# Reading an Interface: A Nanobody on the Edge of PurS

## The starting design and how it sits

The target is PurS, a subunit of phosphoribosylformylglycinamidine synthase, here from the archaeal family Pyrodictiaceae. The enzyme works in purine biosynthesis. The binder is a nanobody, a single antibody domain that reaches its target mainly through three loops, CDR1 to CDR3. Everything below, structures and rankings alike, is a computed prediction; no binding has been measured in an assay.

Target sequence: MPRHRVLVIVTYKPSARDPEGETLAAELRRLGYTWVQGIRAGKAFIVEVEAETREEAEKLVKEMAHETRLFNPAVHTLLVIPLA

Starting nanobody sequence: QVQLVESGGGVVQPGRSLRLSCAASGSLLSFVVIGWYRQAPGKQRELVASIVVAIDDTNYADSVKGRFTISRDNSKNTMYLQMNSLKPEDTAVYYCYAIKVFMDENENLGYIIYWGQGTQVTVSS

The predicted pose of the binder on its target:
Amino acid sequence: MPRHRVLVIVTYKPSARDPEGETLAAELRRLGYTWVQGIRAGKAFIVEVEAETREEAEKLVKEMAHETRLFNPAVHTLLVIPLA
Amino acid sequence: QVQLVESGGGVVQPGRSLRLSCAASGSLLSFVVIGWYRQAPGKQRELVASIVVAIDDTNYADSVKGRFTISRDNSKNTMYLQMNSLKPEDTAVYYCYAIKVFMDENENLGYIIYWGQGTQVTVSS
Repeated sequence: MPRHRVLVIVTYKPSARDPEGETLAAELRRLGYTWVQGIRAGKAFIVEVEAETREEAEKLVKEMAHETRLFNPAVHTLLVIPLA
Repeated sequence: QVQLVESGGGVVQPGRSLRLSCAASGSLLSFVVIGWYRQAPGKQRELVASIVVAIDDTNYADSVKGRFTISRDNSKNTMYLQMNSLKPEDTAVYYCYAIKVFMDENENLGYIIYWGQGTQVTVSS
């Protein structure tokens, strides 16, 4: 089967509290970067997938992300982008 | 509104090289992914090469690995596709593309794909 790569981005929803972003912003301000008003933290994954088509690869990755701990849909949002 | 303009297409003999350029109307750093698709007559569009912008991670379709190189010049807001050892099978309209990420009103991530108009590459003897 062909191999496909997809970019997966997971970040906190705007309405959800982002403890990682809050902590980083506070530390940067303490270091003198006082123009930092806020930070939204997230994760990016590049996933290599065996599938017949890029469309199938995207679907498999989306399903896997929802079934596993890649993100928590209560507080995170997810994006899948195909790569060459 | 983002605009992408391709140039550099043409007719070349097999085994020769060609470099495509794609100039963006804004900063390339504003995109999460940039790259090239191609579409040959009677075929579906094929993703050829891409860059994950933040980490400069380049990716290639198996059909072009070792022959094509994607690159960019951020100071000129331009990306390139260097195409070496061209084959008749590479004959297609080549489109550059760029992806921006956004958060919709329902707090879902989405993306918008911006496309160039396309440039013809013909490889024939």

Both chains are numbered sequentially from their first residue, not by an antibody scheme.

The modelled site combines target strand residues (R5, L7, I9 and the run T77 to P82), a loop at K13, P14 and S15, and the chain end at L83 and A84. It is largely greasy, with a positive charge at R5.

CDR2 covers R5 and the chain end. Binder S50 hydrogen-bonds to the backbone of A84, V52 packs against L7 and L83, D57 forms a salt bridge with R5, and N59 hydrogen-bonds to R5. From CDR1, V33 rests on L83, and framework residue L47 touches R54, L83 and A84.

CDR3 covers the strand and the loop. Binder I99, V101, L109 and Y111 lie against the strand residues, M103 packs on P14 and T77, and E107 holds S15. Each design below alters the parent, meaning the best-ranked design so far.

## CDR3 at the loop, CDR2 at the chain end

The first design makes two changes in CDR3, E107S/L109P. It ranks worse, so the parent stays. In the parent, E107 packs on target K13, P14 and S15 and hydrogen-bonds to S15, while L109 packs on T77, L78 and L79; the backbones of both also bond to T77. Neither new residue is placed with confidence. Proline has no backbone N–H to donate and serine is much shorter than glutamate, so either change could plausibly contribute.

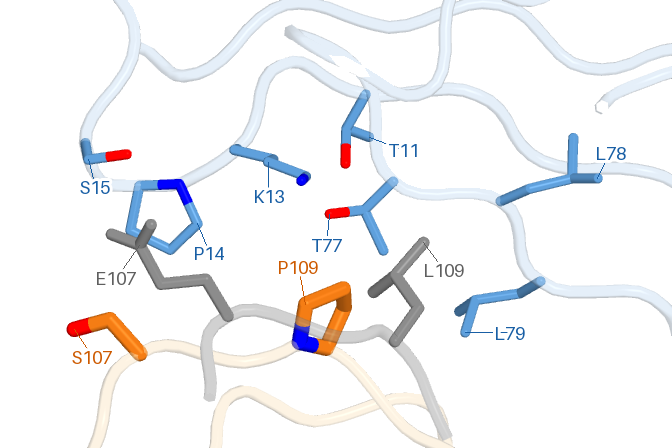
Close-up of E107S and L109P, with the old side chains in gray, the new ones in orange and target residues T11, K13, P14, S15, T77, L78 and L79 in blue. Only one of the repeated predictions is pictured each time, with dashes for its possible hydrogen bonds; only those that persist from model to model count as bonds in the text.

The next design carries a single change in CDR2, V52Q. Its predicted binding is far worse, and the parent is kept. V52 is a small greasy side chain lying against target L7 and L83; the model finds no dependable position for Q52. The likely reason is polarity: glutamine brings an amide to a spot lined by leucines.

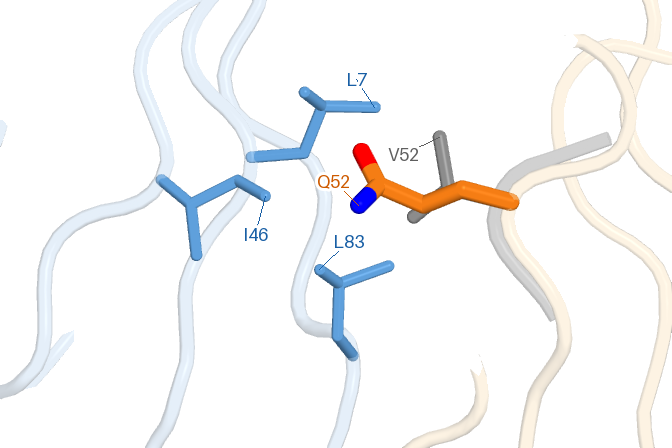
Close-up of V52Q, with target residues L7, I46 and L83.

Now one change in CDR2 and one in CDR3, T58K/M103Y. This design ranks far better and becomes the parent. M103 already packs on target P14 and T77; Y103 keeps both and adds a hydrogen bond to T11. K58 makes no steady contact, and the unchanged L109 gains packing on I9. Tyrosine offers both an aromatic ring and a hydroxyl, which probably suits this mixed surface, but the two changes arrive together and the gain can't be assigned to one of them.

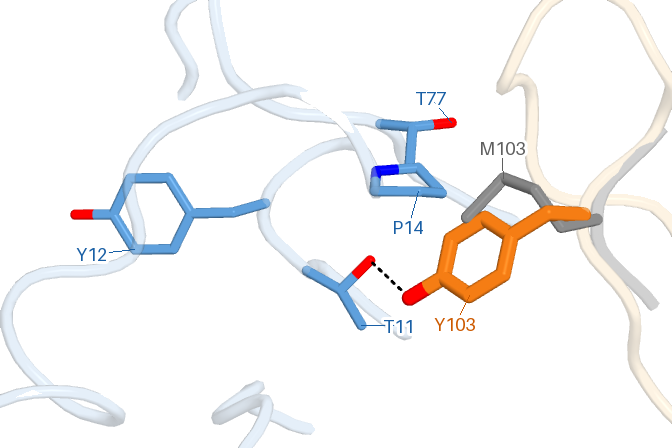
Close-up of M103Y, with target residues T11, Y12, P14 and T77.

## Across the three loops

Four changes follow, spread over all three loops: V33R/D57N/I99L/E107L. Computed binding goes down by a large margin, and the parent stands. The parent has V33 on target L83, D57 on I46, I99 on I81, and E107 on the K13 to S15 loop. None of the four replacements is confidently placed. Arginine puts a charge where valine met leucine, and E107L removes the group that bonds to S15; either may hurt, but nothing here separates them.

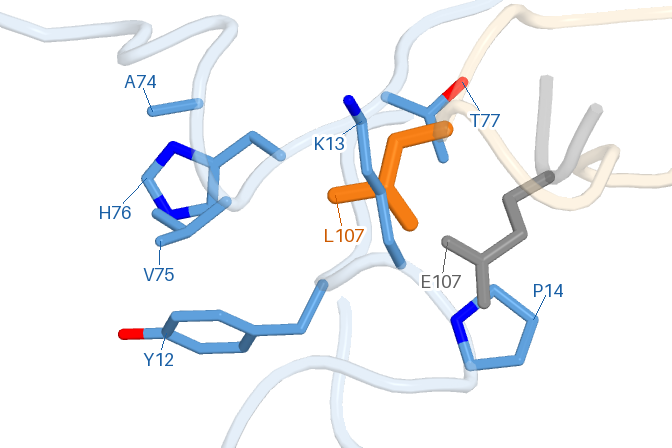
Close-up of E107L, laid onto the earlier design's pose, with target residues Y12, K13, P14, A74, V75, H76 and T77.

The next four are S50Y/I99V/L109P/Y111F. This design also ranks far worse, leaving the parent in place. It disturbs S50's bond to the backbone of A84, I99's packing on I81, L109's contacts with I9, T77, L78 and L79, and Y111's packing on L79 and I81. The model settles on no reliable arrangement for any of the new side chains. Proline at 109 again forfeits a backbone N–H, a plausible but unproven share of the loss.

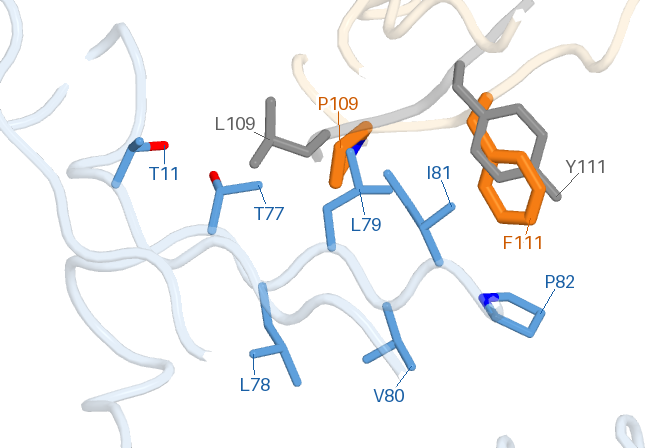
Close-up of L109P and Y111F, with target residues T11, T77, L78, L79, V80, I81 and P82.

S50Y then appears alone. The modelled interaction gets weaker, a plain loss, and the parent is retained. Here the new residue is seen clearly: Y50 hydrogen-bonds to target R5 and packs on L83, but serine's bond to the backbone of A84 is gone. Neighbors shift too, as L47 loses R54 and L83, and V52 exchanges L7 for I46. A likely reading is that tyrosine's bulk costs more in its surroundings than its new contacts return.

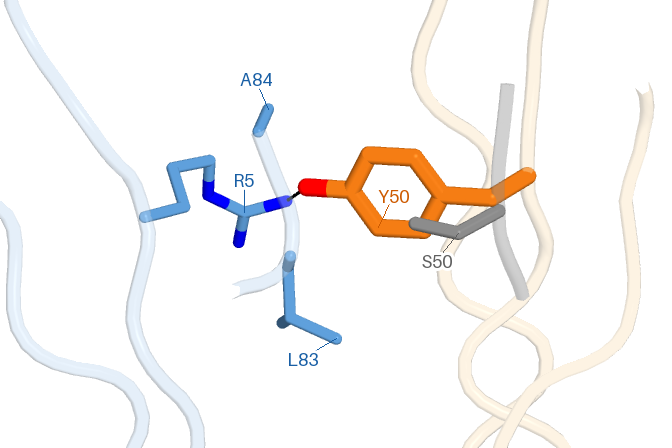
Close-up of S50Y, with target residues R5, L83 and A84.

The following design combines S50N/Y103H/N108S/Y111L. It is predicted to bind far more weakly, so the parent does not change. S50 loses its place by A84, Y103 its hydrogen bond to T11 and its packing on P14 and T77, and Y111 its packing on L79 and I81; N108 was only grazing T77. All four new residues are poorly defined. Histidine lacks tyrosine's hydroxyl, which may matter at T11, but the design cannot isolate that.

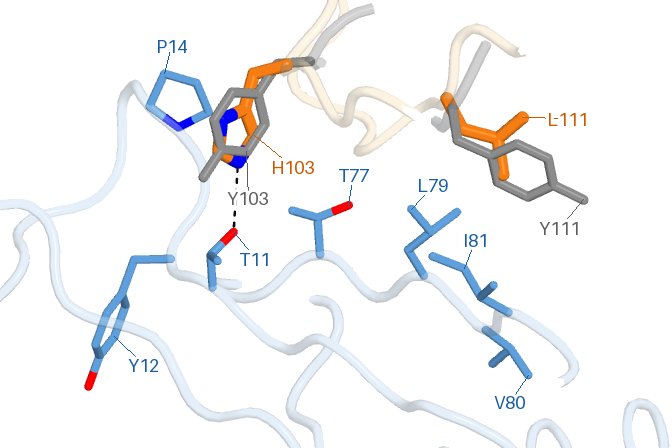
Close-up of Y103H and Y111L, with target residues T11, Y12, P14, T77, L79, V80 and I81.

## The far end of CDR3

A single change comes next at the end of CDR3, Y111E. Predicted binding is improved, and this design becomes the parent. The contacts do not explain why. Y111 packs on target L79 and I81, while E111 only brushes them; the one gain is V33 reaching I81. The safe inference is that this position does not need an aromatic ring.

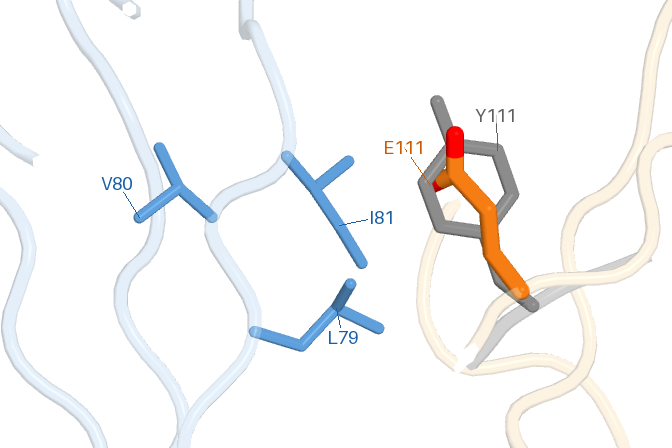
Close-up of Y111E, with target residues L79, V80 and I81.

Four changes again span the loops: V33W/K58D/E107L/N108H. The result ranks far worse, and the parent is kept. V33 had been packing on I81 and L83, and E107 on K13, P14 and S15 with its hydrogen bonds to S15; K58 and N108 made only faint contact. No replacement gets a trustworthy position. Leucine cannot replace glutamate's hydrogen bonds, and tryptophan is far larger than valine, so both are suspects.

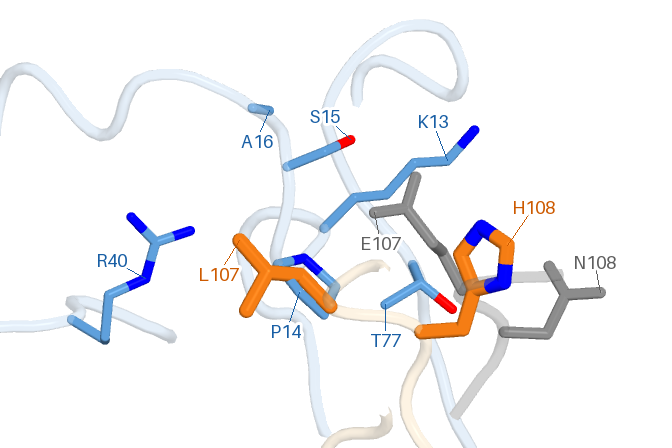
Close-up of E107L and N108H, laid onto the earlier design's pose, with target residues K13, P14, S15, A16, R40 and T77.

## CDR2 around R5

One CDR2 change is now paired with one in CDR3, N59E/N108Q. Predicted binding is essentially unchanged, and the parent stays. N59 hydrogen-bonds to target R5 and packs on R5, L83 and A84. E59 replaces that bond with a salt bridge, as opposite charges allow, but loses L83. Q108 lightly touches K13 as well as T77. The new charge pair may simply be offset by the lost packing.

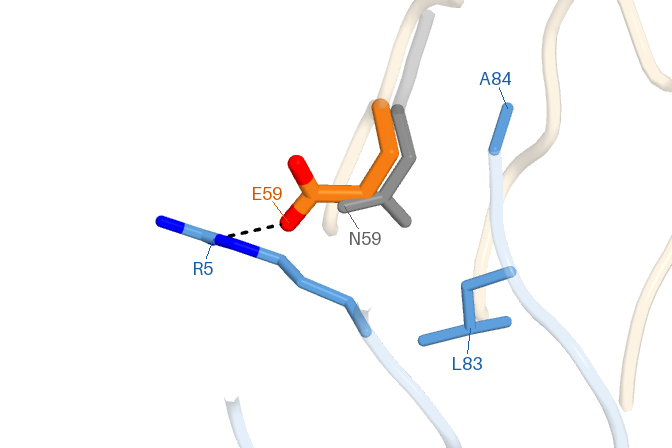
Close-up of N59E, with target residues R5, L83 and A84.

Another set of four is V52F/D57E/Y103N/L109F. Computed binding drops sharply, with no change of parent. At stake are V52's packing on L7 and L83, D57's salt bridge with R5 and contact with I46, Y103's bond to T11, and L109's strand contacts. The model commits to none of the new side chains. Size may be a factor, since phenylalanine is bulkier than either valine or leucine, but the losses are entangled.

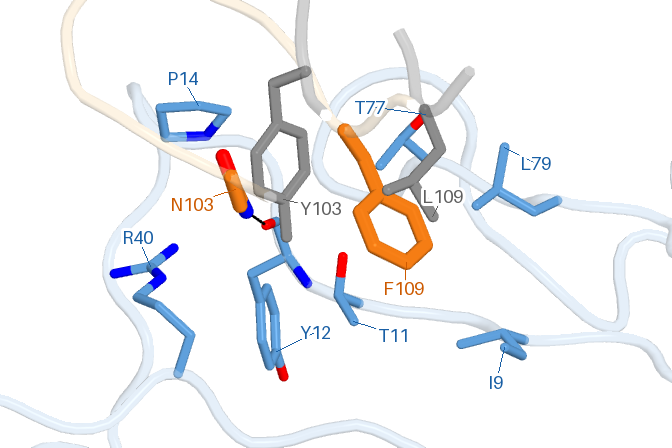
Close-up of Y103N and L109F, with target residues I9, T11, Y12, P14, R40, T77 and L79.

N59E returns by itself. It ranks about level with the parent, which is retained. The same exchange is seen: a salt bridge with R5 in place of a hydrogen bond, and no contact from residue 59 to L83. This time S50 picks up packing on L83. Asparagine and glutamate can both engage arginine, which fits the near tie.

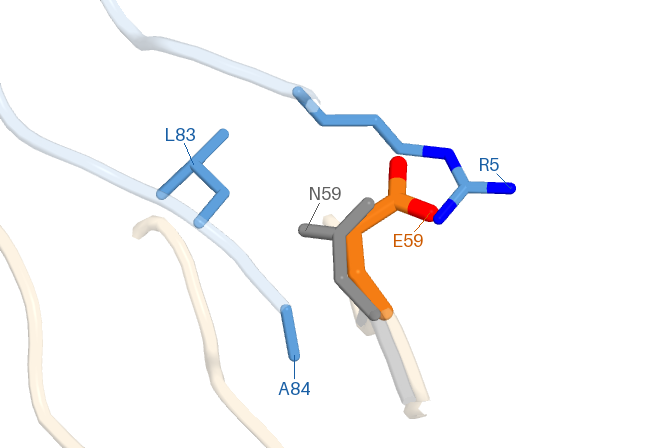
Close-up of N59E on its own, with target residues R5, L83 and A84.

The next four changes are S50Y/N59I/L109T/E111I. This design ranks far worse, and the parent holds. S50 gives up its bond to A84's backbone, N59 its bond to R5, and L109 its packing on I9, T77, L78 and L79; E111 had little to lose. None of the newcomers is modelled with confidence. Isoleucine has nothing polar to offer R5, one likely cost among several.

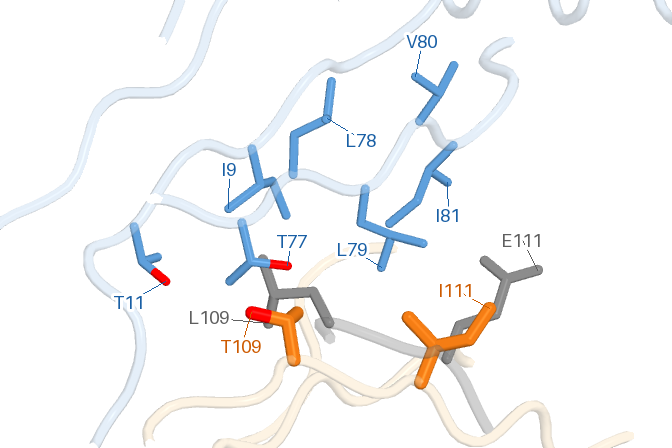
Close-up of L109T and E111I, laid onto the earlier design's pose, with target residues I9, T11, T77, L78, L79, V80 and I81.

D57R is tried alone. The ranking barely moves, so the parent remains. This may surprise, because D57 has a salt bridge with target R5 and arginine carries the same charge as R5. R57 still packs on I46, the backbone of binder Y60 gains a hydrogen bond to R5, and S50 loses its bond to A84. Perhaps the contact with I46 and the new bond at R5 make up for the lost charge pair.

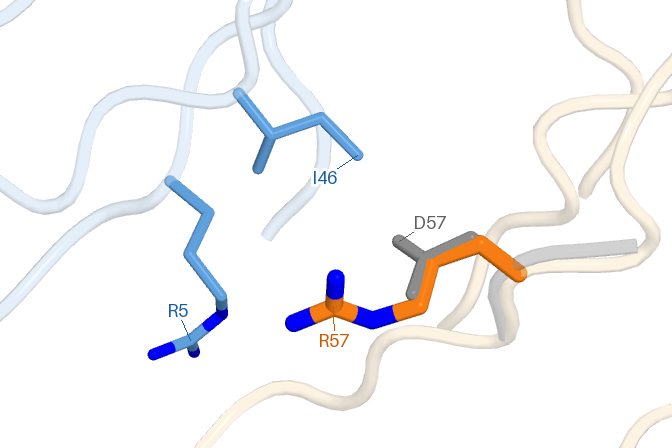
Close-up of D57R, with target residues R5 and I46.

Four changes then come together: D57R/N59E/N108Q/G110K. This design is predicted to bind more tightly and becomes the parent. R57 keeps I46 but not the salt bridge; E59 now supplies one to R5 and packs on R5, L83 and A84. S50 gains L83, Y60's backbone bonds to R5, and L109 loses L78. Q108 and K110 touch the target only lightly. Moving the negative charge from 57 to 59 may suit R5, yet D57R alone, N59E alone and N59E/N108Q each leave the ranking flat. G110K has no test of its own, so the gain belongs to the set.

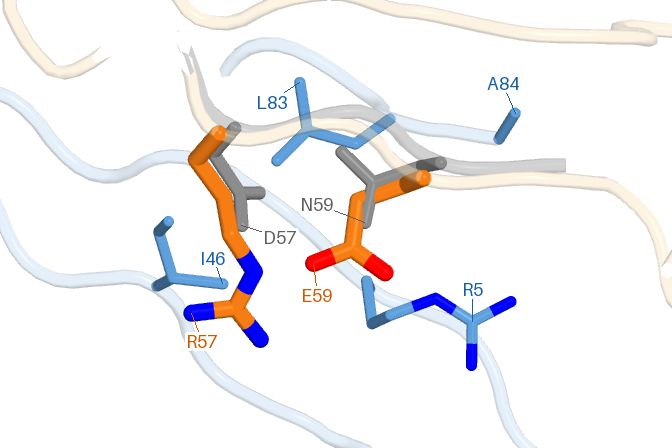
Close-up of D57R and N59E, with target residues R5, I46, L83 and A84.

## CDR3 along the strand

L109M is a single change in mid-CDR3. Predicted binding is about the same, and the parent stays. L109 packs on I9, T77 and L79, with a backbone hydrogen bond to T77. M109 keeps all of these and adds T11 and L78. Both side chains are greasy and similar in size, which probably explains the small effect.

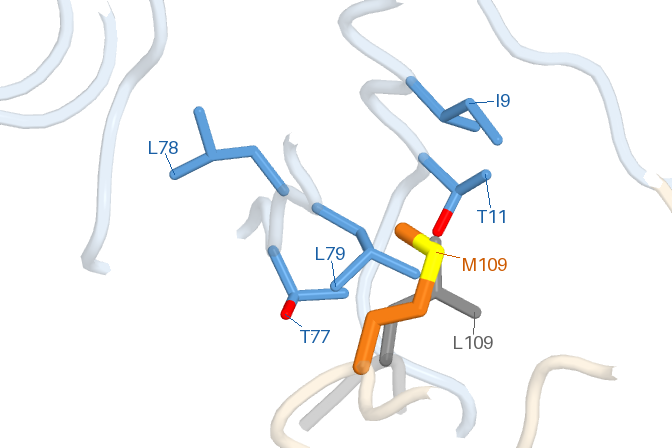
Close-up of L109M, with target residues I9, T11, T77, L78 and L79.

Next is a set of four, V33I/I99V/Y103E/L109P. The modelled interaction gets far weaker, and the parent is unchanged. V33 loses I81 and L83, I99 loses I81, Y103 loses T11, P14 and T77, and L109 loses its strand packing; the replacements have no settled positions. Glutamate lacks tyrosine's ring and proline lacks a backbone N–H, so these two look the likelier culprits.

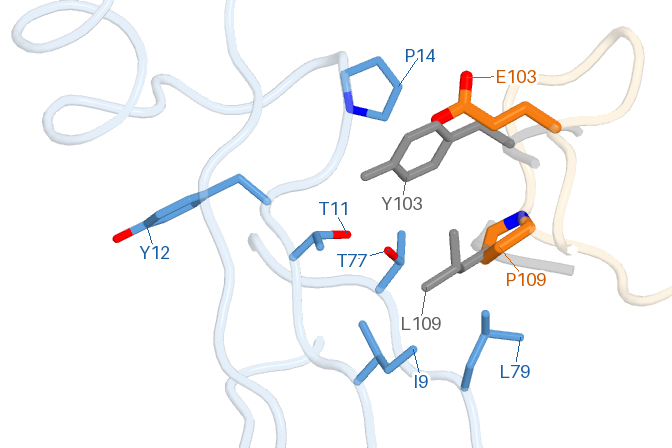
Close-up of Y103E and L109P, with target residues I9, T11, Y12, P14, T77 and L79.

Four more changes are V52I/E59N/I99V/Y103I. This design ranks far worse, so the parent is kept, but its side chains are placed well enough to read. I52 trades L7 for I46, and N59 loses R5 altogether. V99 merely grazes I81, while I103 keeps P14 but loses T77 and the hydrogen bond to T11. L109 gains L78 and S50 loses L83. The damage is plausibly cumulative: less polar bonding and looser greasy packing at once.

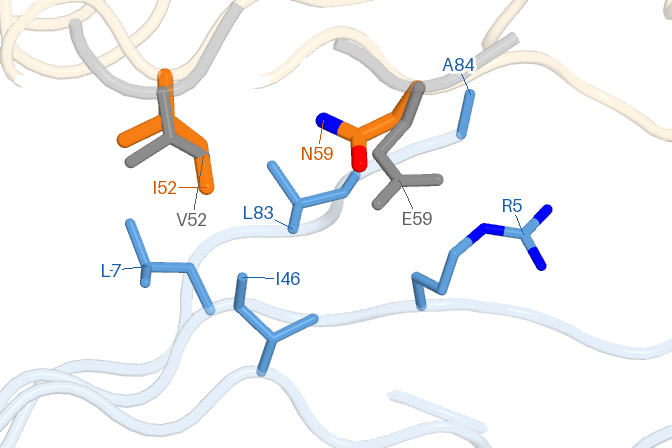
Close-up of V52I and E59N, with target residues R5, L7, I46, L83 and A84.

E111K closes the series. It ranks about the same as the parent, which stays. E111 hardly meets L79, V80 and I81; K111 packs on L79. Reversing the charge has little effect, so the sign of the charge at 111 seems not to matter much.

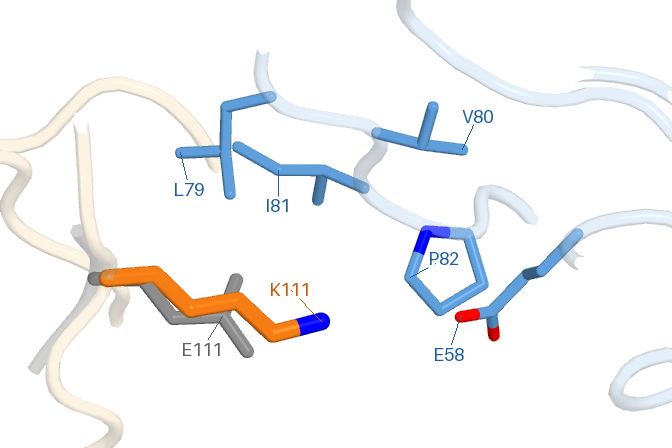
Close-up of E111K, with target residues E58, L79, V80, I81 and P82.

The best-ranked design is therefore the parent formed by D57R/N59E/N108Q/G110K on top of T58K/M103Y and Y111E. It ranks far better than the starting nanobody.

Final nanobody sequence: QVQLVESGGGVVQPGRSLRLSCAASGSLLSFVVIGWYRQAPGKQRELVASIVVAIDRKEYADSVKGRFTISRDNSKNTMYLQMNSLKPEDTAVYYCYAIKVFYDENEQLKEIIYWGQGTQVTVSS

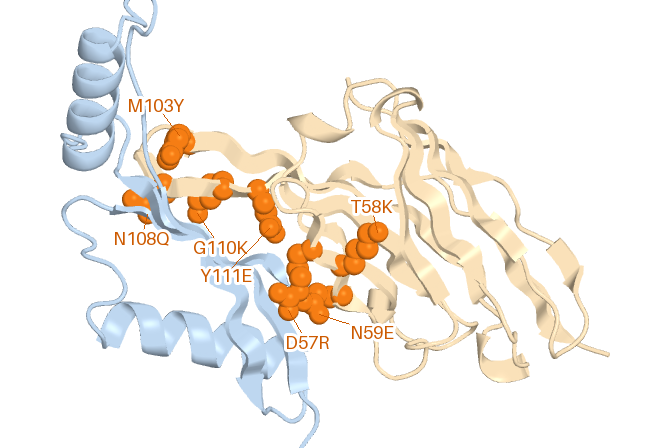
The whole final complex, with the target in pale blue, the binder in pale orange and the side chains that differ from the start as orange spheres.

## What this target wants from a binder

The predictions favor a greasy center with well-placed polar contacts around it. Position 52 gives the clearest lesson: valine suits L7 and L83, and glutamine alone is heavily penalized. Phenylalanine and isoleucine appear there only in mixed sets that fail. Position 50 favors a small serine beside A84; tyrosine alone ranks worse despite bonding to R5.

Target R5 favors a polar or acidic partner at 59, where asparagine and glutamate rank alike when swapped singly. Position 57 tolerates aspartate or arginine, both of which touch I46.

In CDR3, 109 favors leucine or methionine against the strand. Proline, phenylalanine and threonine are best avoided there, though each was seen only alongside other changes. Tyrosine at 103 is the favored choice for T11, P14 and T77, and glutamate at 107 for S15, with the same caution. V33 and I99 supply greasy contacts to I81, and their replacements were likewise never tested alone. Position 111 favors glutamate over tyrosine, and lysine does about as well.

The predictions therefore favor keeping the greasy contacts at 52 and 109, giving R5 a polar or acidic partner, and avoiding bulk at 50.